# Substitutions in an antibody Fv against a STAS/SEC14 domain-containing protein

Target, a STAS/SEC14 domain-containing protein from Flavobacteriaceae: MVSTFEFAENVIGVTINSDIDDELMKNLVSMVSERMEEHDKVSLFCELKAGNELSFTAFLRNLGFNVSHRGEFYKIAVVTDESWIKNAFEFKDLIAAADITIYDNENRLEALSWITQ

Starting Fv, with heavy (HC) and light (LC) chains each numbered sequentially: VH: QVQLVQSGAEVKKPGSSVKVSCKASGGTFGRSRVGWVRQAPGQGLEWVGSVWPIFGVANYARKFQGRVTITADKSSNIAYMELTSLRFEDTAVYYCARAQRVKSAGGEPSKRKVMAVWGQGTTVTVSS VL: QSALTQPPSASGSPGQSVTISCTGTYNDIGNRDYVSWYQQHAGKVPKLMIFEVSKRPSGVPDRFSGSKSGNTASLTVSGLQAEDEADYYCSSYDTTQFVDVFGGGTKLTVL

Here is the predicted structure of the unmutated complex.
């Protein structure tokens, strides 16, 4: 289950509670594409509460592969207590122009403060 | 300025397929959607579908679901529209259009990208 | 099959004003200001005349103006000239379904 929320015009907020299947992947990419119609660069705030590493990594790789490393994203915040996220350095190479920061769930407010700057 | 150059006219039989190309020159598609709009003889403009080349995501009008595929090759800056199972009513001029920011006469840029740059059109005639 | 509704024709004499309507729904016209108007002369490609309801691109005469009330947008052509004889299409974008919608077009005749 995935839900979305807005708290800034250039920030896409998502809460991910399940694996990202093909339909959810298309919907998430469409949301990014739509926000980029109004903003030249966007930031992504992901709350990762559940879901496997492969499907989330595929989501970020899809964004990074299809998006130029020359600034399609300002910032990416990933808020999660999932243990596999400790390999987060693998994500940073996928989106070379974006700052990716991983936060534990207890630091959610710090992530919100950072992503809106 | 970006210009859109489309492939040449096609004459097709019912039940066959057509693939129309749209090449950006003088620039790229960038992060903008490319729309496909058709116009049957004596009729109005009808949206067929759009693609965001940067992500490869496309949306189609319900009328064309299952018969249309819209793709893009962002490295070559060519977008494609393929329409299958052609019918006589598919006879139309097919336009591609690129969304871009547009400045008002006062110099203010649009909040949202707008389909402002149109290709010359490709005539597709379905005839037995 | 969401289409915007336009009158099929409109006419006026040189120097007069003509208004063309474009009616849709809350989801394609009412909730956002994404209405555009296109002019198409016979045998030519569409040209953007108005965007964001009421804004003119550089190079479009100020006698072309646009407005919106509720789910209906309007294009007004004042000081009508012979060269304004063309087909006019409204369009908008449905942000919930990510689809473009067009009106059926209005043939403007200059008498």
């Amino acid at each position: 289950m995935v839900s979305t929320f807005e708290f800034a015009e250039n920030v896409i907020g998502v809460t991910i509670n399940s694996d990202i299947d093909d339909e959810l992947m298309k919907n998430l990419v469409s949301m990014v594409s739509e926000r980029m119609e109004e903003h030249d660069k966007v930031s992504l705030f992901c709350e990762l509460k559940a879901g496997n590493e492969l499907s989330f990594t595929a989501f970020l790789r899809n964004l990074g592969f299809n998006v130029s490393h020359r600034g399609e994203f300002y910032k990416i915040a990933v808020v999660t207590d999932e243990s596999w996220i400790k390999n987060a350095f693998e994500f940073k190479d996928l989106i070379a122009a974006a700052d990716i920061t991983i936060y534990d769930n207890e630091n959610r407010l710090e992530a919100l403060s950072w992503i809106t700057q | 300025q970006v210009q859109l150059v489309q492939s040449g006219a096609e004459v097709k039989k019912p039940g066959s397929s057509v693939k129309v190309s749209c090449k950006a020159s003088g620039g790229t598609f960038g992060r903008s959607r490319v729309g496909w709009v058709r116009q049957a003889p004596g009729q109005g403009l009808e949206w067929v579908g759009s693609v965001w080349p940067i992500f490869g995501v496309a949306n189609y009008a319900r009328k064309f679901q299952g018969r249309v595929t819209i793709t893009a090759d962002k490295s070559s800056n060519i977008a494609y529209m393929e329409l299958t199972s052609l019918r006589f009513e598919d006879t139309a001029v097919y336009y591609c259009a690129r969304a871009q920011r547009v400045k008002s006469a006062g110099g203010e840029p649009s909040k949202r990208k707008v389909m402002a740059v149109w290709g010359q059109g490709t005539t597709v005639t379905v005839s037995s | 099959q969401s289409a915007l509704t336009q009158p099929p024709s409109a006419s006026g004499s040189p120097g007069q004003s003509v208004t063309i309507s474009c009616t849709g729904t809350y989801n394609d016209i009412g909730n956002r200001d994404y209405v555009s108007w296109y002019q198409q002369h016979a045998g030519k490609v569409p040209k953007l005349m108005i965007f964001e309801v009421s804004k003119r691109p550089s190079g479009v005469p100020d006698r072309f103006s646009g407005s919106k009330s509720g789910n209906t947008a309007s294009l007004t052509v004042s000081g009508l000239q012979a060269e304004d004889e063309a087909d006019y299409y409204c369009s908008s974008y449905d942000t919930t379904q990510f689809v473009d919608v067009f009106g059926g077009g209005t043939k403007l005749t200059v008498l």

All structures and effects on binding described here are computed predictions, not laboratory measurements.

## Step 1: Tyrosine in place of HC Arg101, phenylalanine in place of LC Tyr34, isoleucine in place of LC Phe98

These substitutions are predicted to hurt binding relative to the starting design, the initial reference. There, HC Arg101 forms a salt bridge with target Asp40, LC Tyr34 hydrogen-bonds to target Glu38, and LC Phe98 rests against target Ser30 and Glu34. The variant gives up a charge, a hydroxyl and a ring, and cannot be placed reliably; any of these losses may matter.

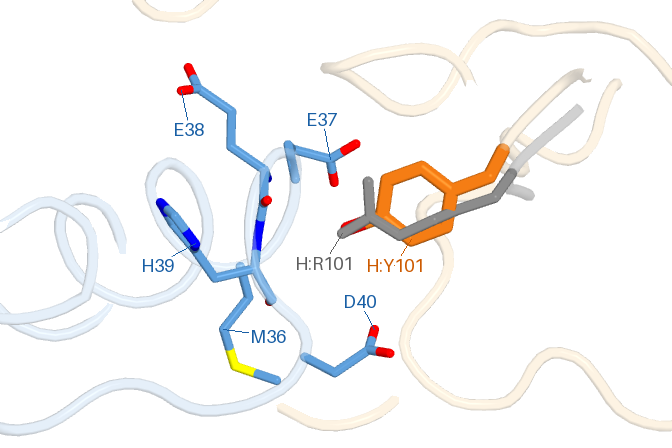
Tyrosine (orange) in place of HC Arg101 (gray), with target Met36 through Asp40 (blue). Each close-up shows one of several predicted models, with close polar atoms joined by dashes; the text follows the consensus of the predictions, so the two can differ.

## Step 2: Tyrosine in place of HC Ala58, asparagine in place of HC Arg101, lysine in place of HC Arg112

Compared with the reference, this variant's predicted binding is far worse, and its position is uncertain. Asparagine cannot keep the salt bridge to target Asp40, lysine may not reproduce the one to target Glu34, and tyrosine adds bulk near target Lys26. Their effects cannot be separated.

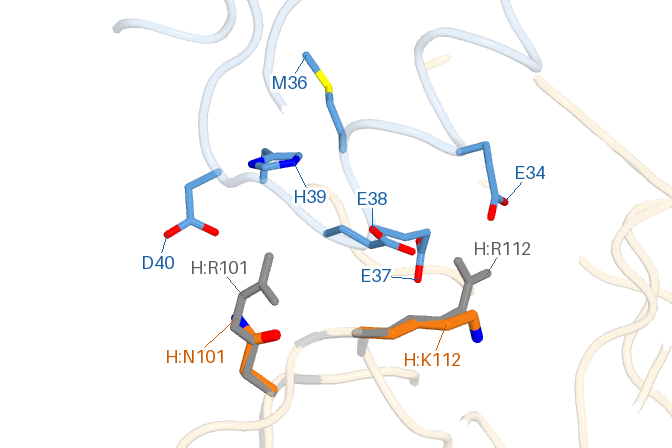
HC Lys112 and Asn101 overlaid on the reference pose, with target Glu34, Glu37, Glu38 and Asp40.

## Step 3: Arginine in place of HC Trp52

Modelled engagement of the target wanes with this arginine. Tryptophan lies against target Ser33 and Glu37 and hydrogen-bonds to the latter. No dependable pose emerges without it, suggesting that a complementary charge cannot replace the broad ring.

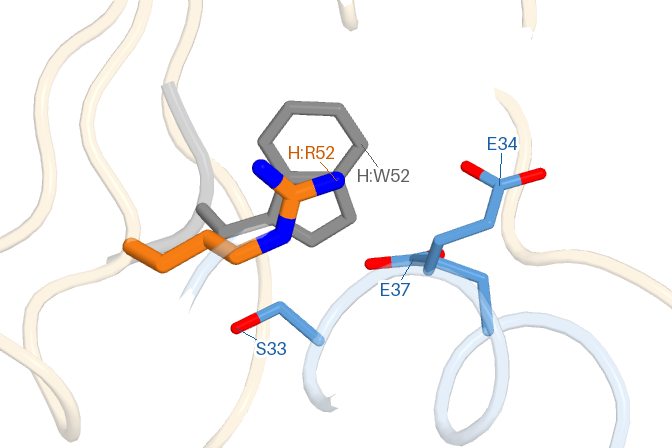
Arginine in place of HC Trp52, with target Ser33, Glu34 and Glu37.

## Step 4: Tyrosine in place of HC Arg33

According to the structural model, this tyrosine greatly decreases binding. The arginine forms a salt bridge with target Glu37, which a neutral ring cannot do. The new contacts are unresolved, but the charge pair appears important.

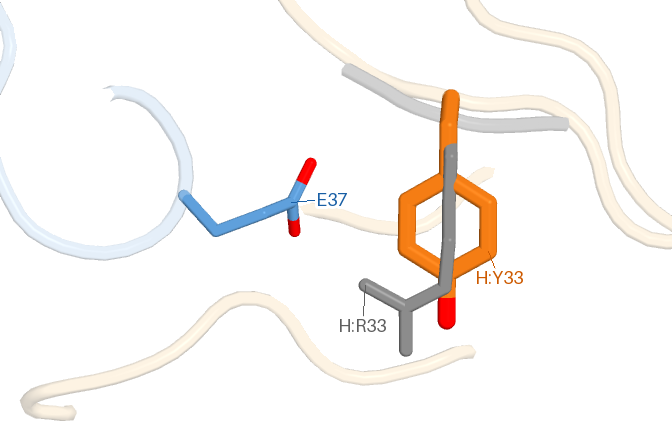
HC Tyr33 overlaid on the reference pose, with target Glu37.

## Step 5: Tryptophan in place of LC Tyr93

Tryptophan here is expected to hurt binding. Tyrosine both touches and hydrogen-bonds to target Glu34. The larger ring lacks the hydroxyl and may fit poorly, although the complex is too uncertain to show this.

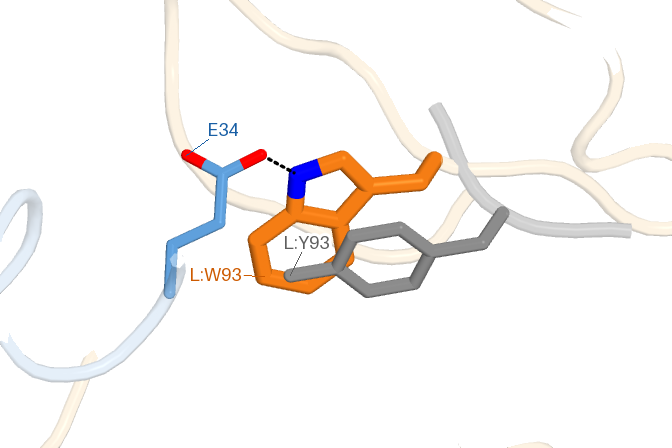
Tryptophan in place of LC Tyr93, with target Glu34.

## Step 6: Tryptophan in place of HC Arg31

Set against the reference, the HC Trp31 variant is computed to bind worse. Arginine lies along target Glu72 and forms a salt bridge with it. The variant has no well-defined placement, plausibly because that attraction is lost.

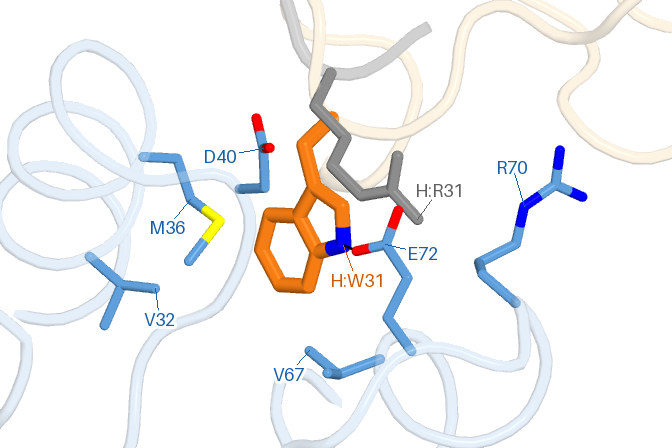
Tryptophan in place of HC Arg31, with target residues including Val67, Arg70 and Glu72.

## Step 7: Lysine in place of HC Arg33, arginine in place of HC Phe55, phenylalanine in place of LC Tyr34

Predicted engagement falls sharply in this variant, whose pose is unsettled. HC Phe55 covers a largely hydrophobic patch of target Val29, Val32, Ser33, Met36 and Leu63, probably a poor setting for a charge. The altered partner for target Glu37 and the lost hydrogen bond to target Glu38 may also contribute.

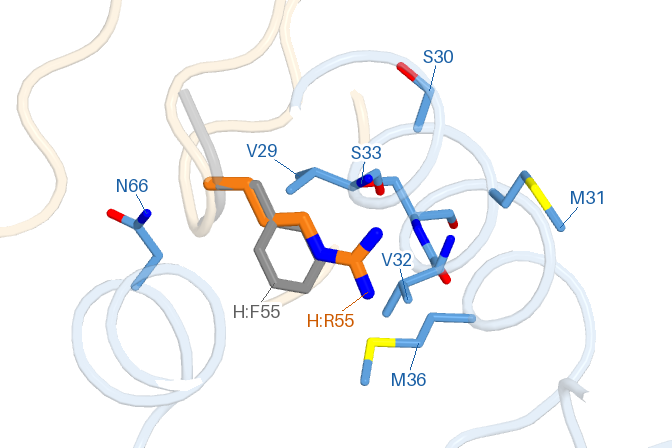
HC Arg55 overlaid on the reference pose, with target Val29 through Ser33, Met36 and Asn66.

## Step 8: Isoleucine in place of HC Val57, arginine in place of HC Asn59, isoleucine in place of LC Tyr93

In the model, these substitutions leave binding about the same, and they are not retained. HC Ile57 touches target Lys26 as well as Val29, and HC Arg59 gains a salt bridge to target Glu34. LC Ile93 loses the tyrosine's hold on that glutamate, so gains and losses may cancel.

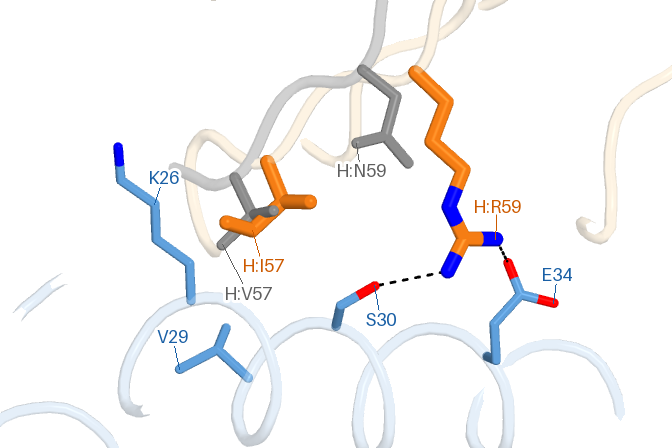
HC Ile57 and Arg59, with target Lys26, Val29, Ser30 and Glu34.

## Step 9: Tyrosine in place of HC Phe55

This single added hydroxyl is predicted to hurt binding. The tyrosine's contacts cannot be assigned, but burying a polar group against the hydrophobic patch is likely to be costly.

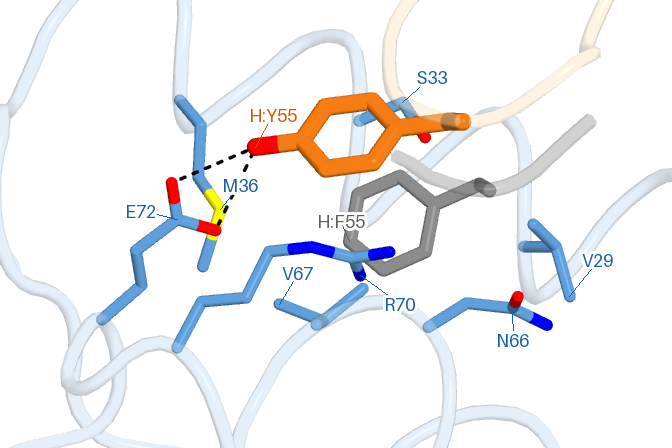
Tyrosine in place of HC Phe55, with target residues including Val29, Ser33, Met36 and Val67.

## Step 10: Lysine in place of HC Phe55

The HC Lys55 variant's computed binding is far worse than the reference's, with no convincing pose. Lysine removes the ring and adds a charge, and the larger penalty than for tyrosine fits a patch that prefers nonpolar partners.

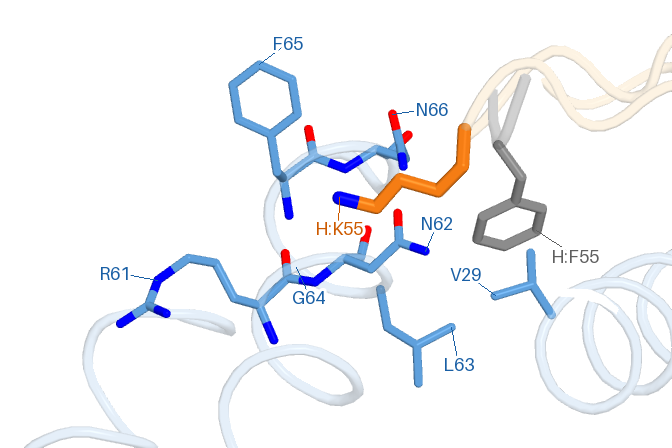
HC Lys55 overlaid on the reference pose, with target Val29 and Arg61 through Asn66.

## Step 11: Glutamine in place of HC Arg33, arginine in place of HC Ala99, tyrosine in place of HC Lys113

Modelled engagement drops steeply with these substitutions. All three original residues meet target Glu37: HC Arg33 through a salt bridge, HC Lys113 through packing and a backbone hydrogen bond, and HC Ala99 only marginally. The new arrangement is undetermined; lost charge pairing and crowding are both possible causes.

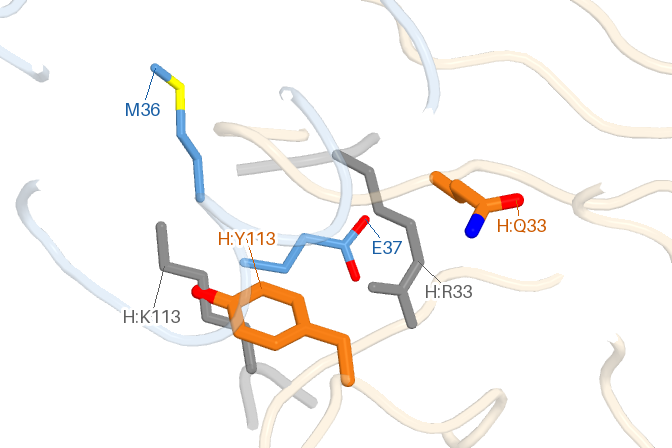
HC Tyr113 and Gln33, with target Met36 and Glu37.

## Step 12: Glycine in place of HC Ser32

According to the model, this glycine increases binding, and the variant becomes the reference. Serine makes no consistent target contact, and glycine only grazes target Glu37. Elsewhere, the HC Arg33 backbone gains a hydrogen bond to target Glu37, HC Lys113 gains one to the target Met36 backbone, and HC Val57 meets target Lys26. Glycine's backbone freedom may let the loop settle closer.

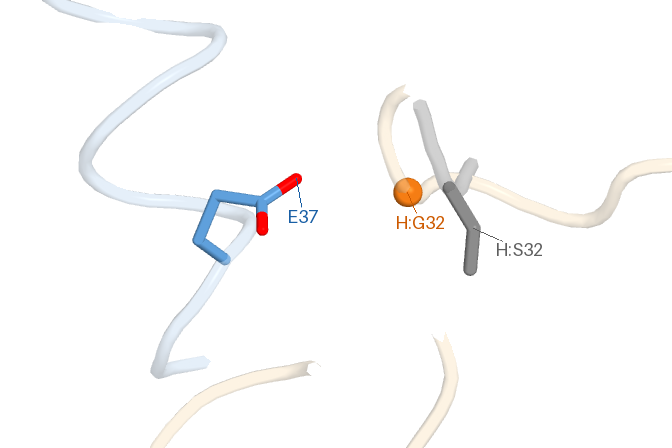
Glycine in place of HC Ser32, with target Glu37.

## Step 13: Aspartate in place of HC Arg112

Aspartate here is predicted to hurt binding severely. In the new reference, the arginine forms salt bridges with target Glu34 and Glu37 and touches Glu38. Reversing its charge probably repels this acidic cluster, and no reliable complex results.

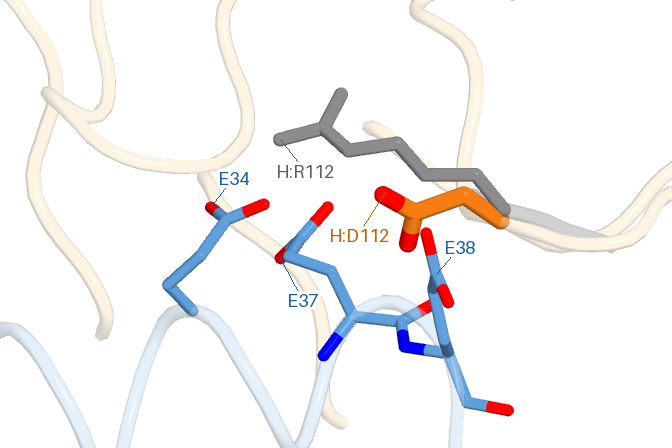
HC Asp112 overlaid on the reference pose, with target Glu34, Glu37 and Glu38.

## Step 14: Isoleucine in place of HC Ala58

Relative to the reference, predicted binding of the HC Ile58 variant is far worse, and its placement is unclear. Alanine hydrogen-bonds to target Lys26 through its backbone, which isoleucine shares, so the contacts do not explain the loss. The branched side chain might distort the loop.

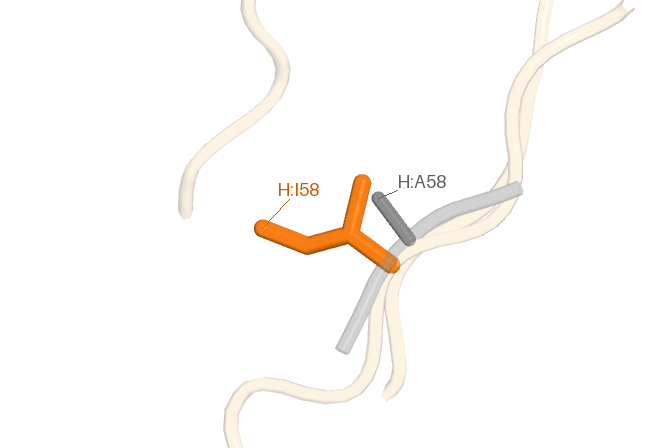
Isoleucine in place of HC Ala58, overlaid on the reference pose, with no target residue close enough to draw.

## Step 15: Alanine in place of LC Pro57, arginine in place of LC Tyr93, arginine in place of LC Gln97

Predicted engagement intensifies greatly, and all three substitutions enter the reference. LC Arg93 still lies against target Glu34 but replaces the hydrogen bond with a salt bridge. HC Trp52 also gains contact with target Ser30 and Glu34, and HC Asn59 hydrogen-bonds to target Ser30. LC positions 57 and 97 make no lasting target contact before or after. The new charge pair is therefore a plausible cause, though no variant isolates it.

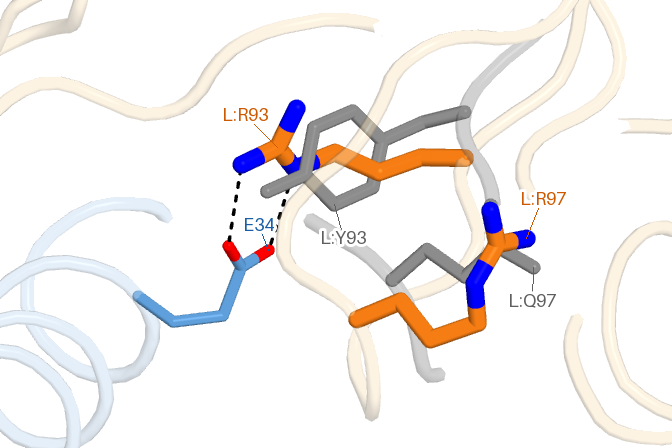
LC Arg93 and Arg97, with target Glu34.

## Step 16: Valine in place of HC Arg31, leucine in place of HC Phe55, tyrosine in place of LC Phe98

The model indicates that this combination decreases binding. HC Val31 touches target Glu72 without the salt bridge, and HC Leu55 keeps target Val29, Leu63 and Val67 but loses Ser33 and Met36. LC Tyr98 preserves the phenylalanine's contacts. Although HC Val57 gains target Ser30, target Glu37 loses its packing with HC Trp52 and its bond to the HC Arg33 backbone. Several of these losses may add up.

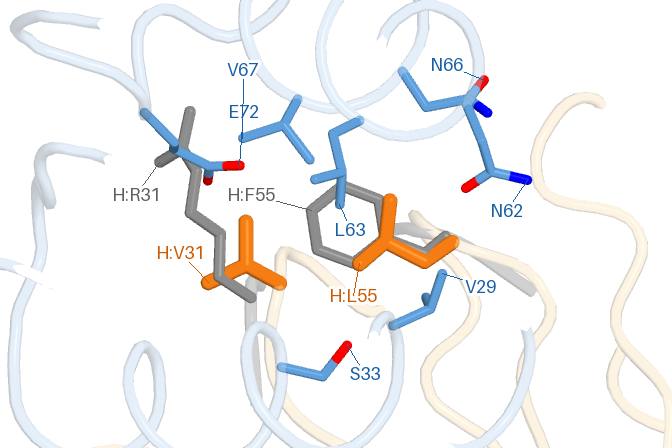
HC Leu55 and Val31, with target residues including Val29, Leu63, Val67 and Glu72.

## Step 17: Leucine in place of HC Trp52, tyrosine in place of HC Ile54, methionine in place of HC Phe55

Together these substitutions are expected to hurt binding greatly. They remove two rings from the target's helical surface, along with a hydrogen bond to target Glu37, and enlarge the residue beside target Val67. No trustworthy pose remains, suggesting that this loop needs shape as well as hydrophobicity.

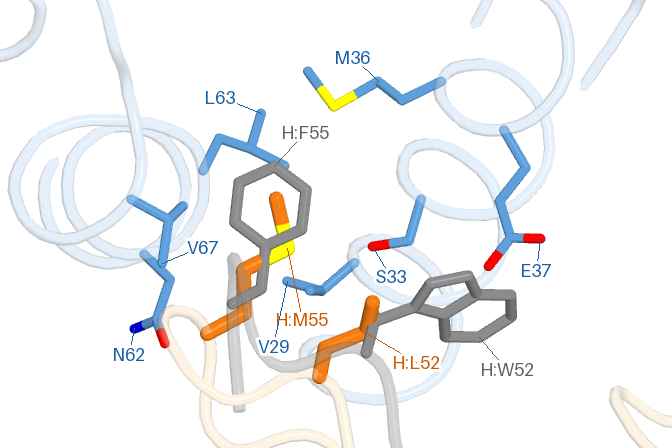
HC Met55 and Leu52, with target residues including Val29, Ser33, Met36, Glu37 and Leu63.

## The resulting design and what the predictions favor

The best design is the step 15 variant, carrying HC Gly32 and LC Ala57, Arg93 and Arg97. It is predicted to bind far better than the start, with moderate confidence in its interface.

Final sequence: VH: QVQLVQSGAEVKKPGSSVKVSCKASGGTFGRGRVGWVRQAPGQGLEWVGSVWPIFGVANYARKFQGRVTITADKSSNIAYMELTSLRFEDTAVYYCARAQRVKSAGGEPSKRKVMAVWGQGTTVTVSS VL: QSALTQPPSASGSPGQSVTISCTGTYNDIGNRDYVSWYQQHAGKVPKLMIFEVSKRASGVPDRFSGSKSGNTASLTVSGLQAEDEADYYCSSRDTTRFVDVFGGGTKLTVL

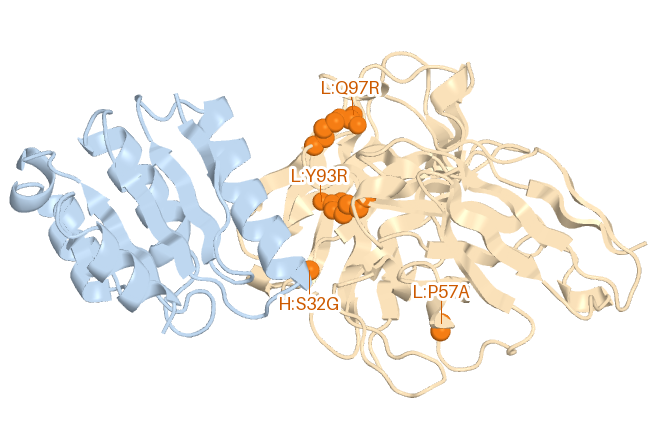
The final complex, with the target pale blue, the binder pale orange and the changed side chains as orange spheres.

The predictions favor positive side chains facing the target's acidic residues. HC Arg33 pairs with target Glu37, HC Arg112 with target Glu34, Glu37 and Glu38, and HC Arg31 with target Glu72. HC Arg101 and LC Arg93 pair with target Asp40 and Glu34 respectively, though their support comes only from combined substitutions.

They also favor tryptophan at HC 52, against the target helix, and phenylalanine at HC 55, over target Val29, Met36, Leu63 and Val67. Small residues suit the nearby loop positions: glycine at HC 32 and alanine at HC 58. They disfavor polar or charged groups on the hydrophobic patch, negative charge beside the glutamates, aromatic replacements for the paired arginines, and added bulk at HC 58.